The site to be covered here is mostly greasy: a helical surface of leucines, isoleucines and aromatic rings, with a few polar and charged groups mixed in. The problem is to bury that carbon while leaving the polar groups either a partner or access to water. The target is restriction endonuclease subunit S from Ligilactobacillus murinus, possibly just one domain of it, and the binder is a 72-residue helical minibinder. All structures here are computed, and every binding verdict is a prediction from a modelled interface rather than a measurement.

Target: AWELRKLGDIVKWKKGRKLTKAVINECGKGNEVIHYADLYKFAPVIENGIHWSVSEEGTLIPKNSLLFPMSDVTPGGLARTTTITKNNVRAGGDILIGTIKNGISAQFLSYYINLYYRDIIPLVTGTTVRHINSNDLNSLNTIIPNEKEQKYVKNYFNIIENLITLHQRIEKISS

Starting binder: RRLTSADAARELRSFAFSEFRRAPSNGDFDGFRDRLQSPRAFRDYLRRRGYDSRDADRHFRDVQDDFLRRFR

This is the structural model for those sequences.
């Protein structure tokens, strides 16, 4: 049977730091980094981001980690997460880094959270959601299958998301 | 309503999500897997969404063949 787990029971939290727009670039110089606003552009699972830095600022993202934006760039925009499969990527300020315990896949959880909790806004109360912290996320319920089942689910959605991205690229080229 | 390739990809994601939503409460991964692999289940889903399901099998086979090659 699939097991009910609170996110807070399976995650260790860190925060990104620094890496303002003044020290990041789009031309591939330095190592890959993630600015909090980038997270609003990403699929649930990515291999590569869109920014680099020659600076050594930022927090190194551990393997098997979820990234949540802490700051709202659009109304209702805080209810999303991404995991990056590439190593040696650093996270900037206003990013929560949630490293997931062994035996549970961050890729599976990213698909799960994005599909079930798109509307996290009701969980983060108030008239305007401006900021999400780890305590808000700790209360999220997840339903976790075994490792083989997690792998099946994440791989199936990876293929579907790649197909969607391909069609988006084709539409852009045609326009 | 006609099913474009772009619509098919998005509807397949929605179908897979719909099937995934059911699986946790039943603990039935095999049923979930079997329905995800069923072109009939996808056609039925598309009809409920108002689509002409004529091209559904082609789009489904494209995704399923790629998946089966990787994860047999």
């Amino acid at each position: 049977a699939w097991e009910l787990r609170k996110l807070g029971d399976i995650v260790k939290w860190k925060k990104g730091r620094k890496l303002t727009k003044a020290v990041i670039n789009e031309c591939g110089k330095g190592n890959e980094v993630i600015h909090y606003a980038d997270l609003y552009k990403f699929a649930p699972v990515i291999e590569n981001g869109i920014h680099w830095s020659v600076s050594e600022e930022g927090t190194l993202i551990p393997k098997n980690s979820l990234l949540f934006p802490m700051s709202d760039v659009t109304p209702g925009g805080l209810a999303r997460t991404t995991t990056i499969t590439k190593n040696n990527v650093r996270a900037g300020g206003d990013i929560l880094i949630g490293t997931i315990k062994n035996g549970i896949s961050a890729q599976f959880l990213s698909y799960y959270i994005n599909l079930y909790y798109r509307d996290i806004i009701p969980l983060v109360t108030g008239t305007t959601v401006r900021h999400i912290n780890s305590n808000d996320l700790n209360s999220l319920n997840t339903i976790i299958p075994n490792e083989k089942e997690q792998k099946y689910v994440k791989n199936y959605f990876n293929i579907i998301e790649n197909l969607i991205t391909l069609h988006q690229r084709i539409e852009k080229i045609s326009s | 309503r006609r099913l474009t390739s772009a619509d098919a990809a998005r509807e397949l994601r929605s179908f897979a999500f719909s099937e995934f939503r059911r699986a946790p409460s039943n603990g039935d991964f095999d049923g979930f897997r079997d329905r995800l692999q069923s072109p009939r289940a996808f056609r039925d889903y598309l009809r409920r969404r108002g689509y002409d399901s004529r091209d559904a099998d082609r789009h489904f086979r494209d995704v399923q063949d790629d998946f089966l090659r990787r994860f047999r």

Each design is made from, and compared with, the best one so far, which I call the working design.

## Design 1: F20L

The binder's Phe20, in helix 1, sits among the target's Trp2, Phe108, Tyr112, Tyr116 and Val153, with a backbone hydrogen bond to Tyr116. Assuming the binder acquires F20L, the complex is predicted to be about as stable as before. Leucine keeps Trp2 and Val153 and trades the rest for Leu115 and Phe157. This hydrophobic pocket seems to offer more than one way to pack. Phe20 stays.

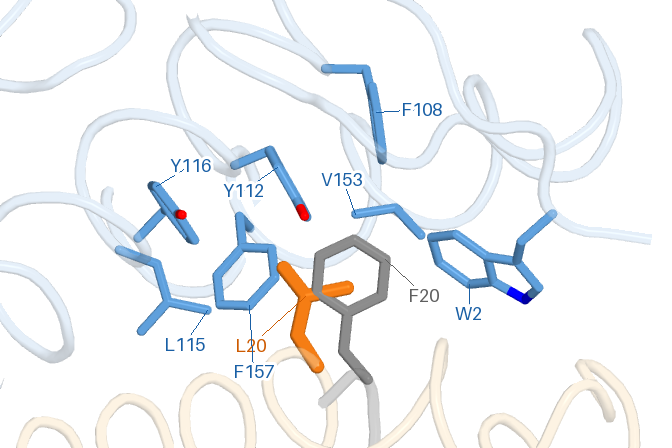
F20L near the target's Trp2, Leu115, Val153 and Phe157, with the old side chain gray, the new one orange and target residues blue. Each close-up shows one of several predicted models, with close polar atoms joined by dashes; only those that persist from model to model count as bonds in the text.

## Design 2: F32W

In helix 2, the binder's Phe32 rests against the target's Tyr152 and Val153. The F32W variant's predicted affinity decreases. Tryptophan touches the same residues, so the contacts don't explain the loss, though the larger ring may fit less comfortably. Phe32 stays.

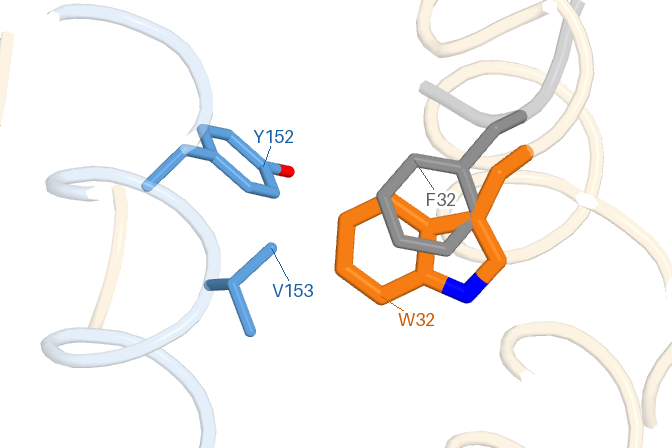
F32W beside the target's Tyr152 and Val153.

## Design 3: F67Y

Phe67, in the binder's helix 4, covers the target's Tyr152, Asn155, Tyr156 and Ile159. The computed verdict on F67Y is neutral for binding. Tyrosine has the same neighbours, and its hydroxyl finds no hydrogen bond to the target, so it probably acts as just another ring. It is not kept.

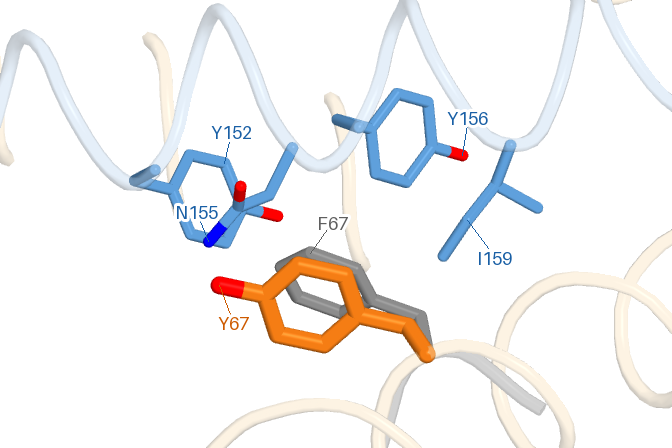
F67Y with the target's Tyr152, Asn155, Tyr156 and Ile159.

## Design 4: F20R

This puts arginine in place of the binder's Phe20, the ring lodged among the target's Trp2, Phe108, Tyr112, Tyr116 and Val153. Here F20R sharply lowers predicted binding, and the binder can no longer be placed with confidence. Since leucine is tolerated, the likely trouble is the cost of stripping water from a charge in a nonpolar pocket. The mutation is dropped.

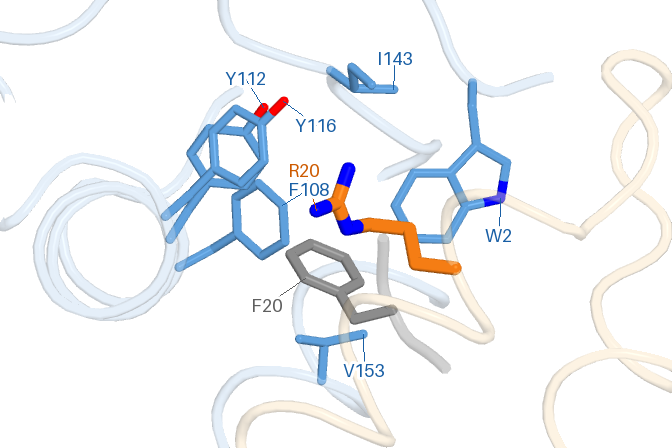
F20R with the target's Trp2, Phe108, Tyr112, Tyr116 and Val153.

## Design 5: R13K

The binder's Arg13, in helix 1, lies across the target's Ile160 and Ile164 and forms a salt bridge with Glu161. With R13K, the complex is expected to be about as stable as before. Lysine preserves all of this and also leans on Glu161. Either residue apparently supplies what suits this spot, a hydrocarbon stem with a positive tip. Arg13 stays.

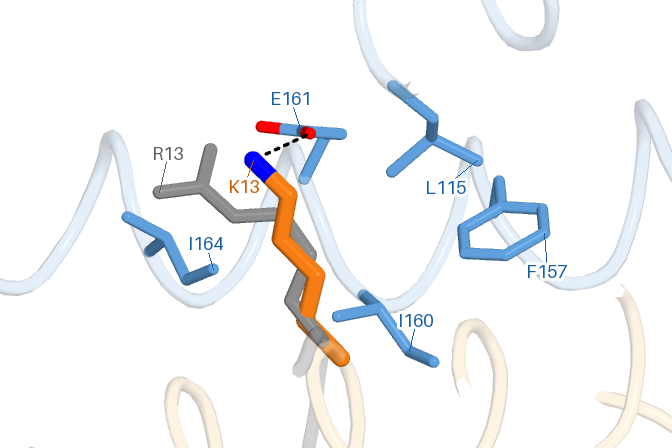
R13K alongside the target's Ile160, Glu161 and Ile164.

## Design 6: L12M

Leu12, in the binder's helix 1, only grazes the target's Tyr156 and Ile160. The L12M variant's modelled affinity is maintained. Methionine grazes the same pair, while the binder's Arg10 picks up the target's Ile164. Exchanging similar hydrophobes at so light a contact probably changes little, and Leu12 stays.

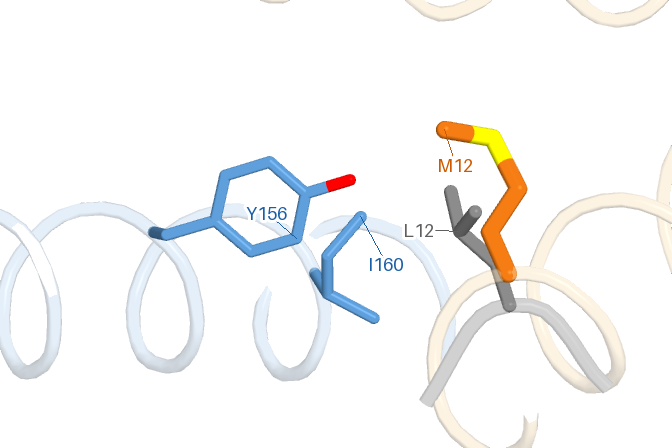
L12M near the target's Tyr156 and Ile160.

## Design 7: F17I

The binder's Phe17, also in helix 1, leans on the target's Leu115. F17I comes out as neutral for predicted binding. Isoleucine holds Leu115 and adds Phe157, which suggests this patch needs no aromatic partner. The extra contact brings no clear gain, so the working design is unchanged.

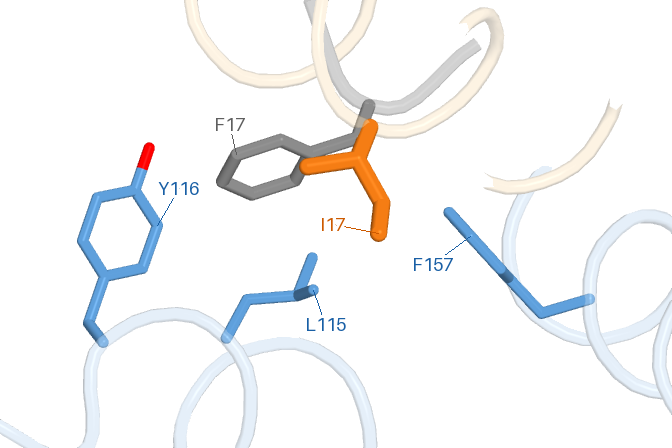
F17I with the target's Leu115, Tyr116 and Phe157.

## Design 8: F67I

Isoleucine replaces the binder's Phe67, which spans the target's Tyr152, Asn155, Tyr156 and Ile159. Here F67I keeps predicted binding steady. The smaller side chain reaches only Tyr156 and Ile159, and the binder's Phe71 shifts from Ile159 to Tyr152, perhaps compensating. Hydrogen bonds from the binder's Arg21 to Tyr116 and Gln37 to Tyr152 vanish at no evident cost. Phe67 stays.

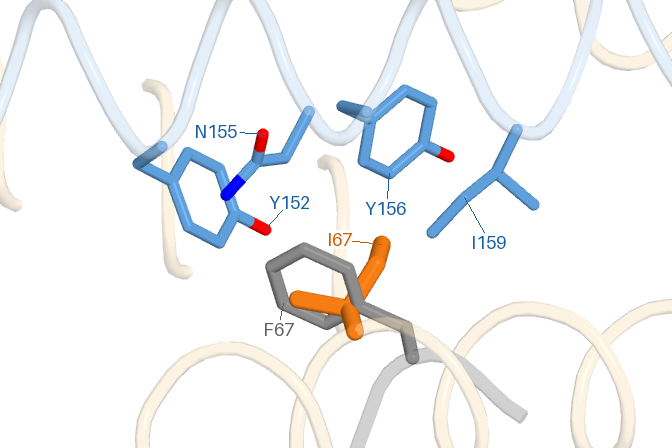
F67I against the target's Tyr152, Asn155, Tyr156 and Ile159.

## Design 9: L12F+R33G+L36H

The binder's Leu12 brushes the target's Tyr156 and Ile160, while in helix 2 Arg33 contacts Tyr152 and Leu36 contacts Tyr156. Assuming the binder acquires L12F+R33G+L36H, the complex is predicted to be far less stable. No reliable pose emerges. Glycine could loosen the helix, histidine brings polarity to a hydrophobic contact, and phenylalanine could crowd its neighbours, but the blame can't be divided. None is kept.

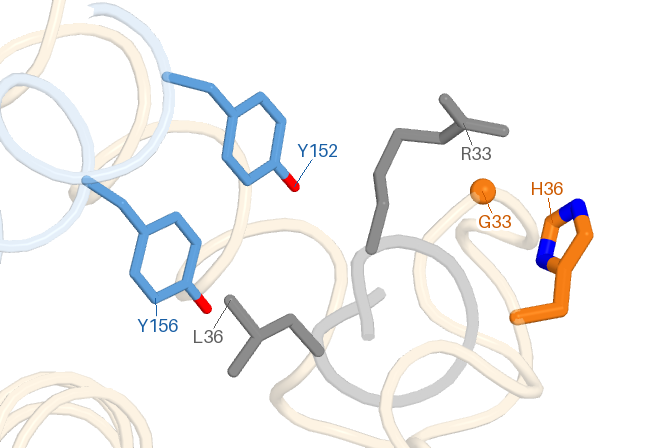
R33G and L36H near the target's Tyr152 and Tyr156, with the variant laid onto the earlier design's pose.

## Design 10: P24T

Pro24, at the end of the binder's helix 1, touches the target's Trp2 and Ile143. The P24T variant's predicted affinity increases. Threonine settles against Tyr112 and Tyr116 and hydrogen bonds to Tyr116, and the backbone of the binder's Gly27 bonds to Trp2. The Arg21 backbone bond to Tyr116 and the Gln37 bond to Tyr152 are lost. A small hydroxyl-bearing residue plausibly suits these tyrosines, and removing proline may also let the backbone relax. This becomes the working design.

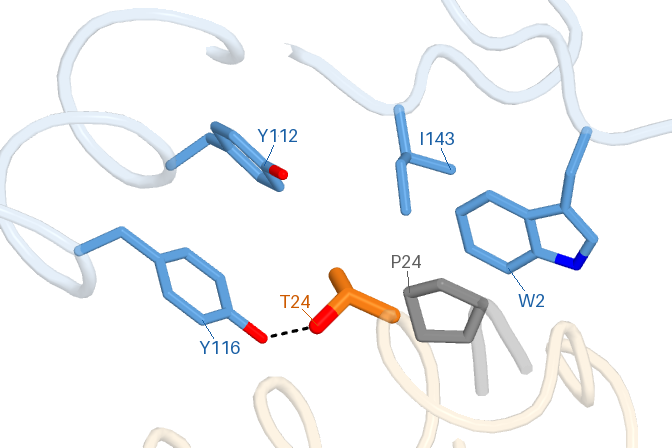
P24T among the target's Trp2, Tyr112, Tyr116 and Ile143.

## Design 11: F17L

In the working design, the binder's Phe17 now contacts both Leu115 and Phe157 of the target. The computed verdict on F17L is stabilizing for binding. Leucine has the same partners, but the binder's Phe20 gains the target's Tyr111, so the neighbouring ring may be seating better. Isoleucine was neutral here, which could reflect its different branching or the absence of Thr24 in that design. F17L is carried forward with P24T.

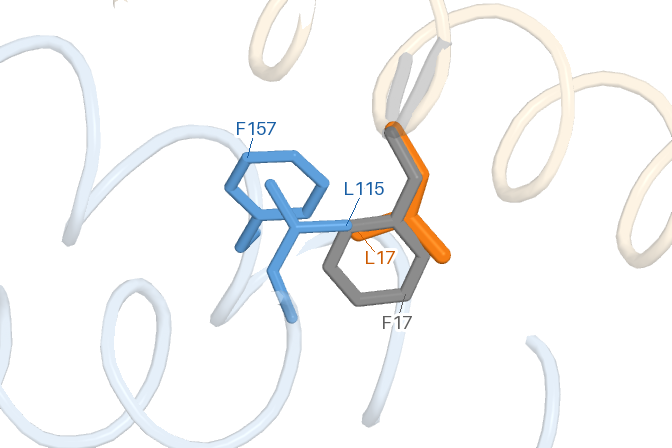
F17L between the target's Leu115 and Phe157.

## Design 12: Q64I

The binder's Gln64, in helix 4, makes only glancing contact with the target's Tyr156. Here Q64I leaves predicted binding about level. Isoleucine packs properly on Tyr156, and other binder contacts appear: the Leu36 backbone bonds to Tyr156, Gln37 bonds to Tyr152 and Val63 meets Leu163. The contacts don't explain why this yields no gain. Gln64 stays.

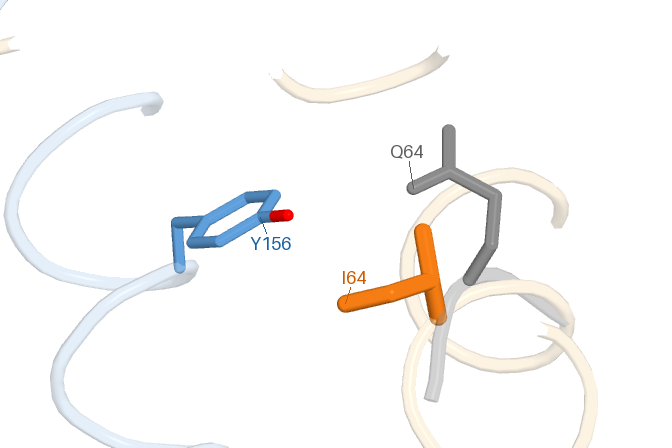
Q64I next to the target's Tyr156.

## Design 13: T24F

The binder's Thr24 now touches the target's Trp2, Tyr112 and Tyr116, and hydrogen bonds to Tyr116. With T24F, the complex is expected to be less stable. The ring reaches Trp2, Phe108, Tyr112, Ile143 and Pro145 but abandons Tyr116. The binder's Phe20 loses Trp2 and Tyr111, and Arg21 loses a hydrogen bond to the Leu115 backbone. The wider coverage probably fails to repay the lost bonds and disturbed neighbours. Thr24 stays.

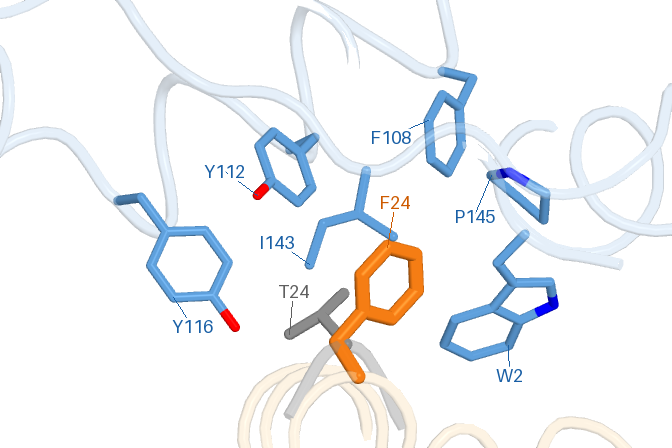
T24F with the target's Trp2, Phe108, Tyr112, Tyr116, Ile143 and Pro145.

## Design 14: Q37H+F60Y+F71L

On the binder, Gln37 in helix 2 skims the target's Tyr152, while in helix 4 Phe60 skims Tyr156 and Phe71 lies on Asn155 and Ile159. The Q37H+F60Y+F71L variant's predicted affinity is maintained. His37 meets Tyr156, Leu71 meets Tyr156 and Ile159, and Tyr60 has no consistent partner. Elsewhere the binder's Ser5 gains His167 and Arg10 gains Ile164, but Ala16 leaves Tyr156, and Phe32 and Arg33 leave Tyr152. Gains and losses may cancel, and the set is not kept.

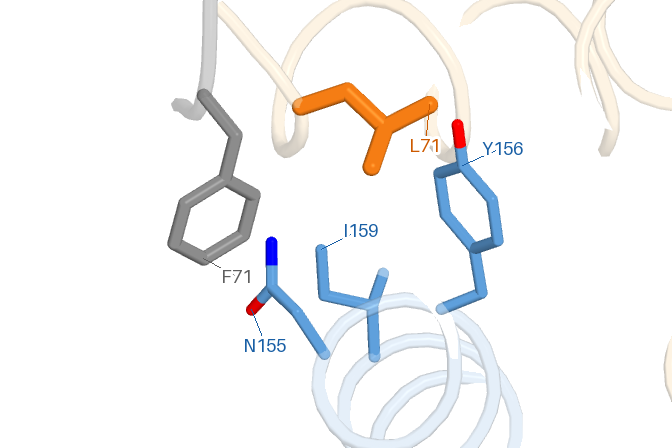
F71L near the target's Asn155, Tyr156 and Ile159, with the old binder laid onto the new pose.

## Design 15: D66S

Asp66, in the binder's helix 4, is just within reach of the target's Ile159. D66S is computed to be neutral for binding. Serine is equally marginal, so the charge here probably matters little to the target. Asp66 stays.

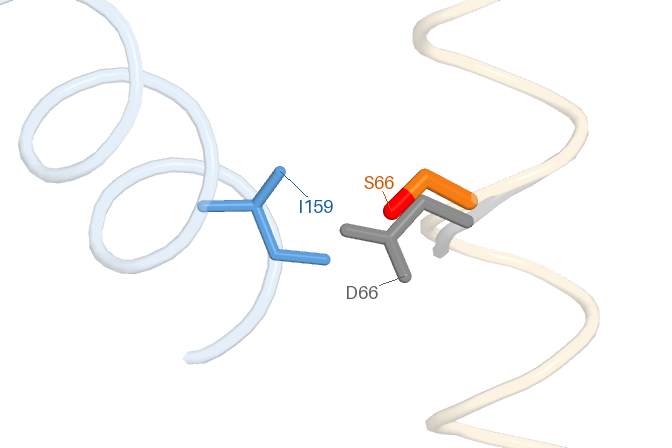
D66S near the target's Ile159.

## Design 16: F32A

Alanine replaces the binder's Phe32, which rests on the target's Tyr152 and Val153. Here F32A lowers predicted binding. Alanine makes no lasting contact, and although the binder's Arg10 gains Ile164, Ala9 loses Leu163 and Leu17 loses Leu115. With tryptophan also worse, this spot seems sized for phenylalanine, which stays.

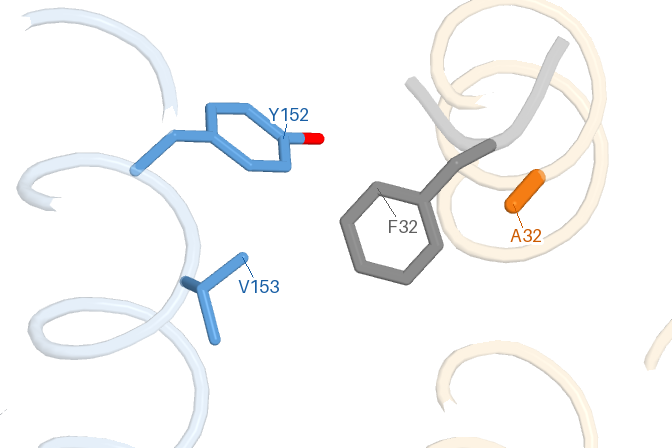
F32A facing the target's Tyr152 and Val153.

## Design 17: F60I

The binder's Phe60 sits at the fringe of the target's Tyr156. Assuming the binder acquires F60I, the complex is predicted to be about as stable as before. Isoleucine has no regular contact with the target. The binder's Ser5 gains His167 and the Leu36 backbone bonds to Tyr156, while Ala9 loses Leu163. Position 60 likely contributes little to the interface, and Phe60 stays.

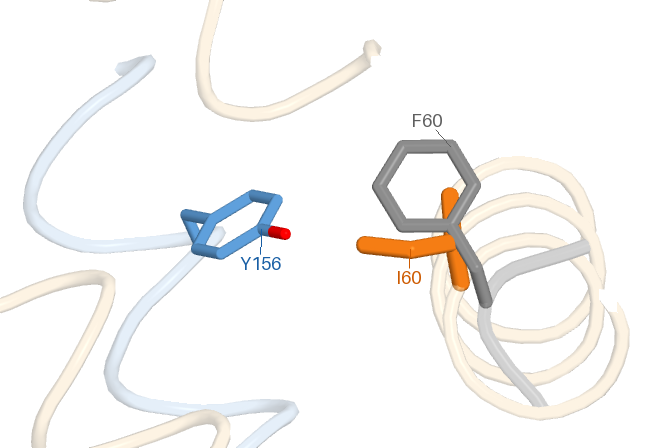
F60I near the target's Tyr156.

## Design 18: A9L+R33A+F71L

The binder's Ala9, in helix 1, touches the target's Leu163, Arg33 touches Tyr152, and Phe71 lies on Asn155 and Ile159. The A9L+R33A+F71L variant's predicted affinity increases. Leu9 spreads over Leu163, Ile164 and His167, Ala33 retains Tyr152, and Leu71 moves onto Tyr152, Asn155 and Tyr156. The binder's Thr4 gains a hydrogen bond to Glu171 and Ser5 meets His167, while Phe20 loses Trp2 and Phe29 loses Tyr152.

Covering more hydrophobic surface at position 9 is a plausible reason, but no mutation here is tested alone, and F71L also appears in a neutral set. All three are kept.

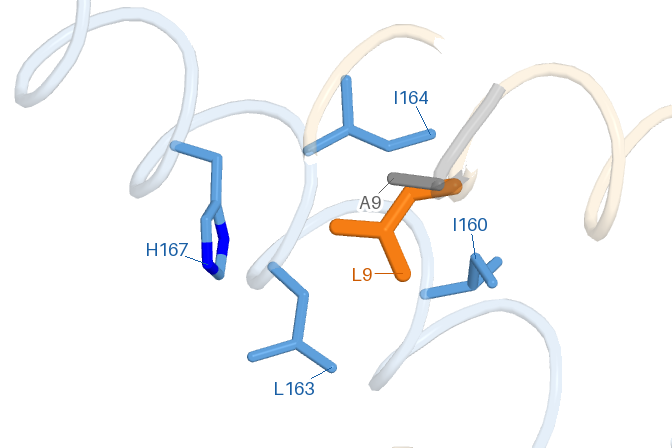
A9L with the target's Ile160, Leu163, Ile164 and His167.

## What the target wants

The best design overall is design 18, which carries A9L+F17L+P24T+R33A+F71L. It has a confidently modelled interface and is predicted to bind far better than the start.

Final binder: RRLTSADALRELRSFALSEFRRATSNGDFDGFADRLQSPRAFRDYLRRRGYDSRDADRHFRDVQDDFLRRLR

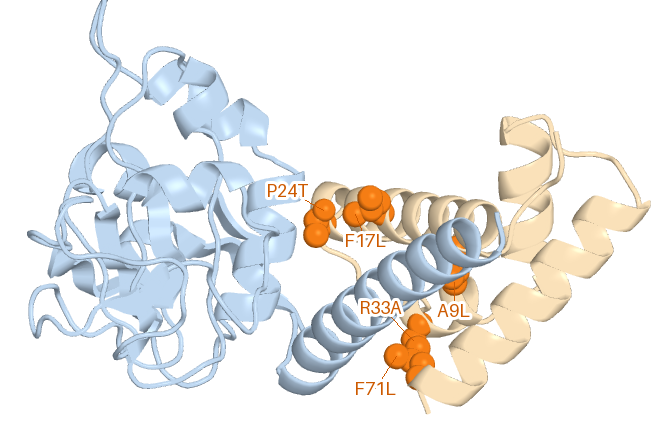
The whole final complex, with the target pale blue, the binder pale orange and the side chains that differ from the start as orange spheres.

The predictions favor a hydrophobic face on the binder's helix 1. Position 20 needs a nonpolar residue, phenylalanine or leucine, for the pocket around the target's Phe108, Tyr112, Leu115, Val153 and Phe157. Leucine suits position 17, against Leu115 and Phe157, and belongs to the favored combination at position 9, against Leu163 and Ile164. Polar groups fit where they have partners: threonine at 24 for Tyr116, and arginine or lysine at 13 for Glu161.

Helices 2 and 4 cover the target's Tyr152, Tyr156 and Ile159. Phenylalanine is favored at binder position 32, with leucines at 36 and 71 in the best design, while 67 accepts phenylalanine, tyrosine or isoleucine. The changes tried at 60, 64 and 66 make little predicted difference.

The predictions argue against arginine at 20, a bulky ring at 24, either tryptophan or alanine at 32, and the combination L12F+R33G+L36H. Overall they favor side chains matched in size and polarity to their spot, since extra contacts alone often bring no gain.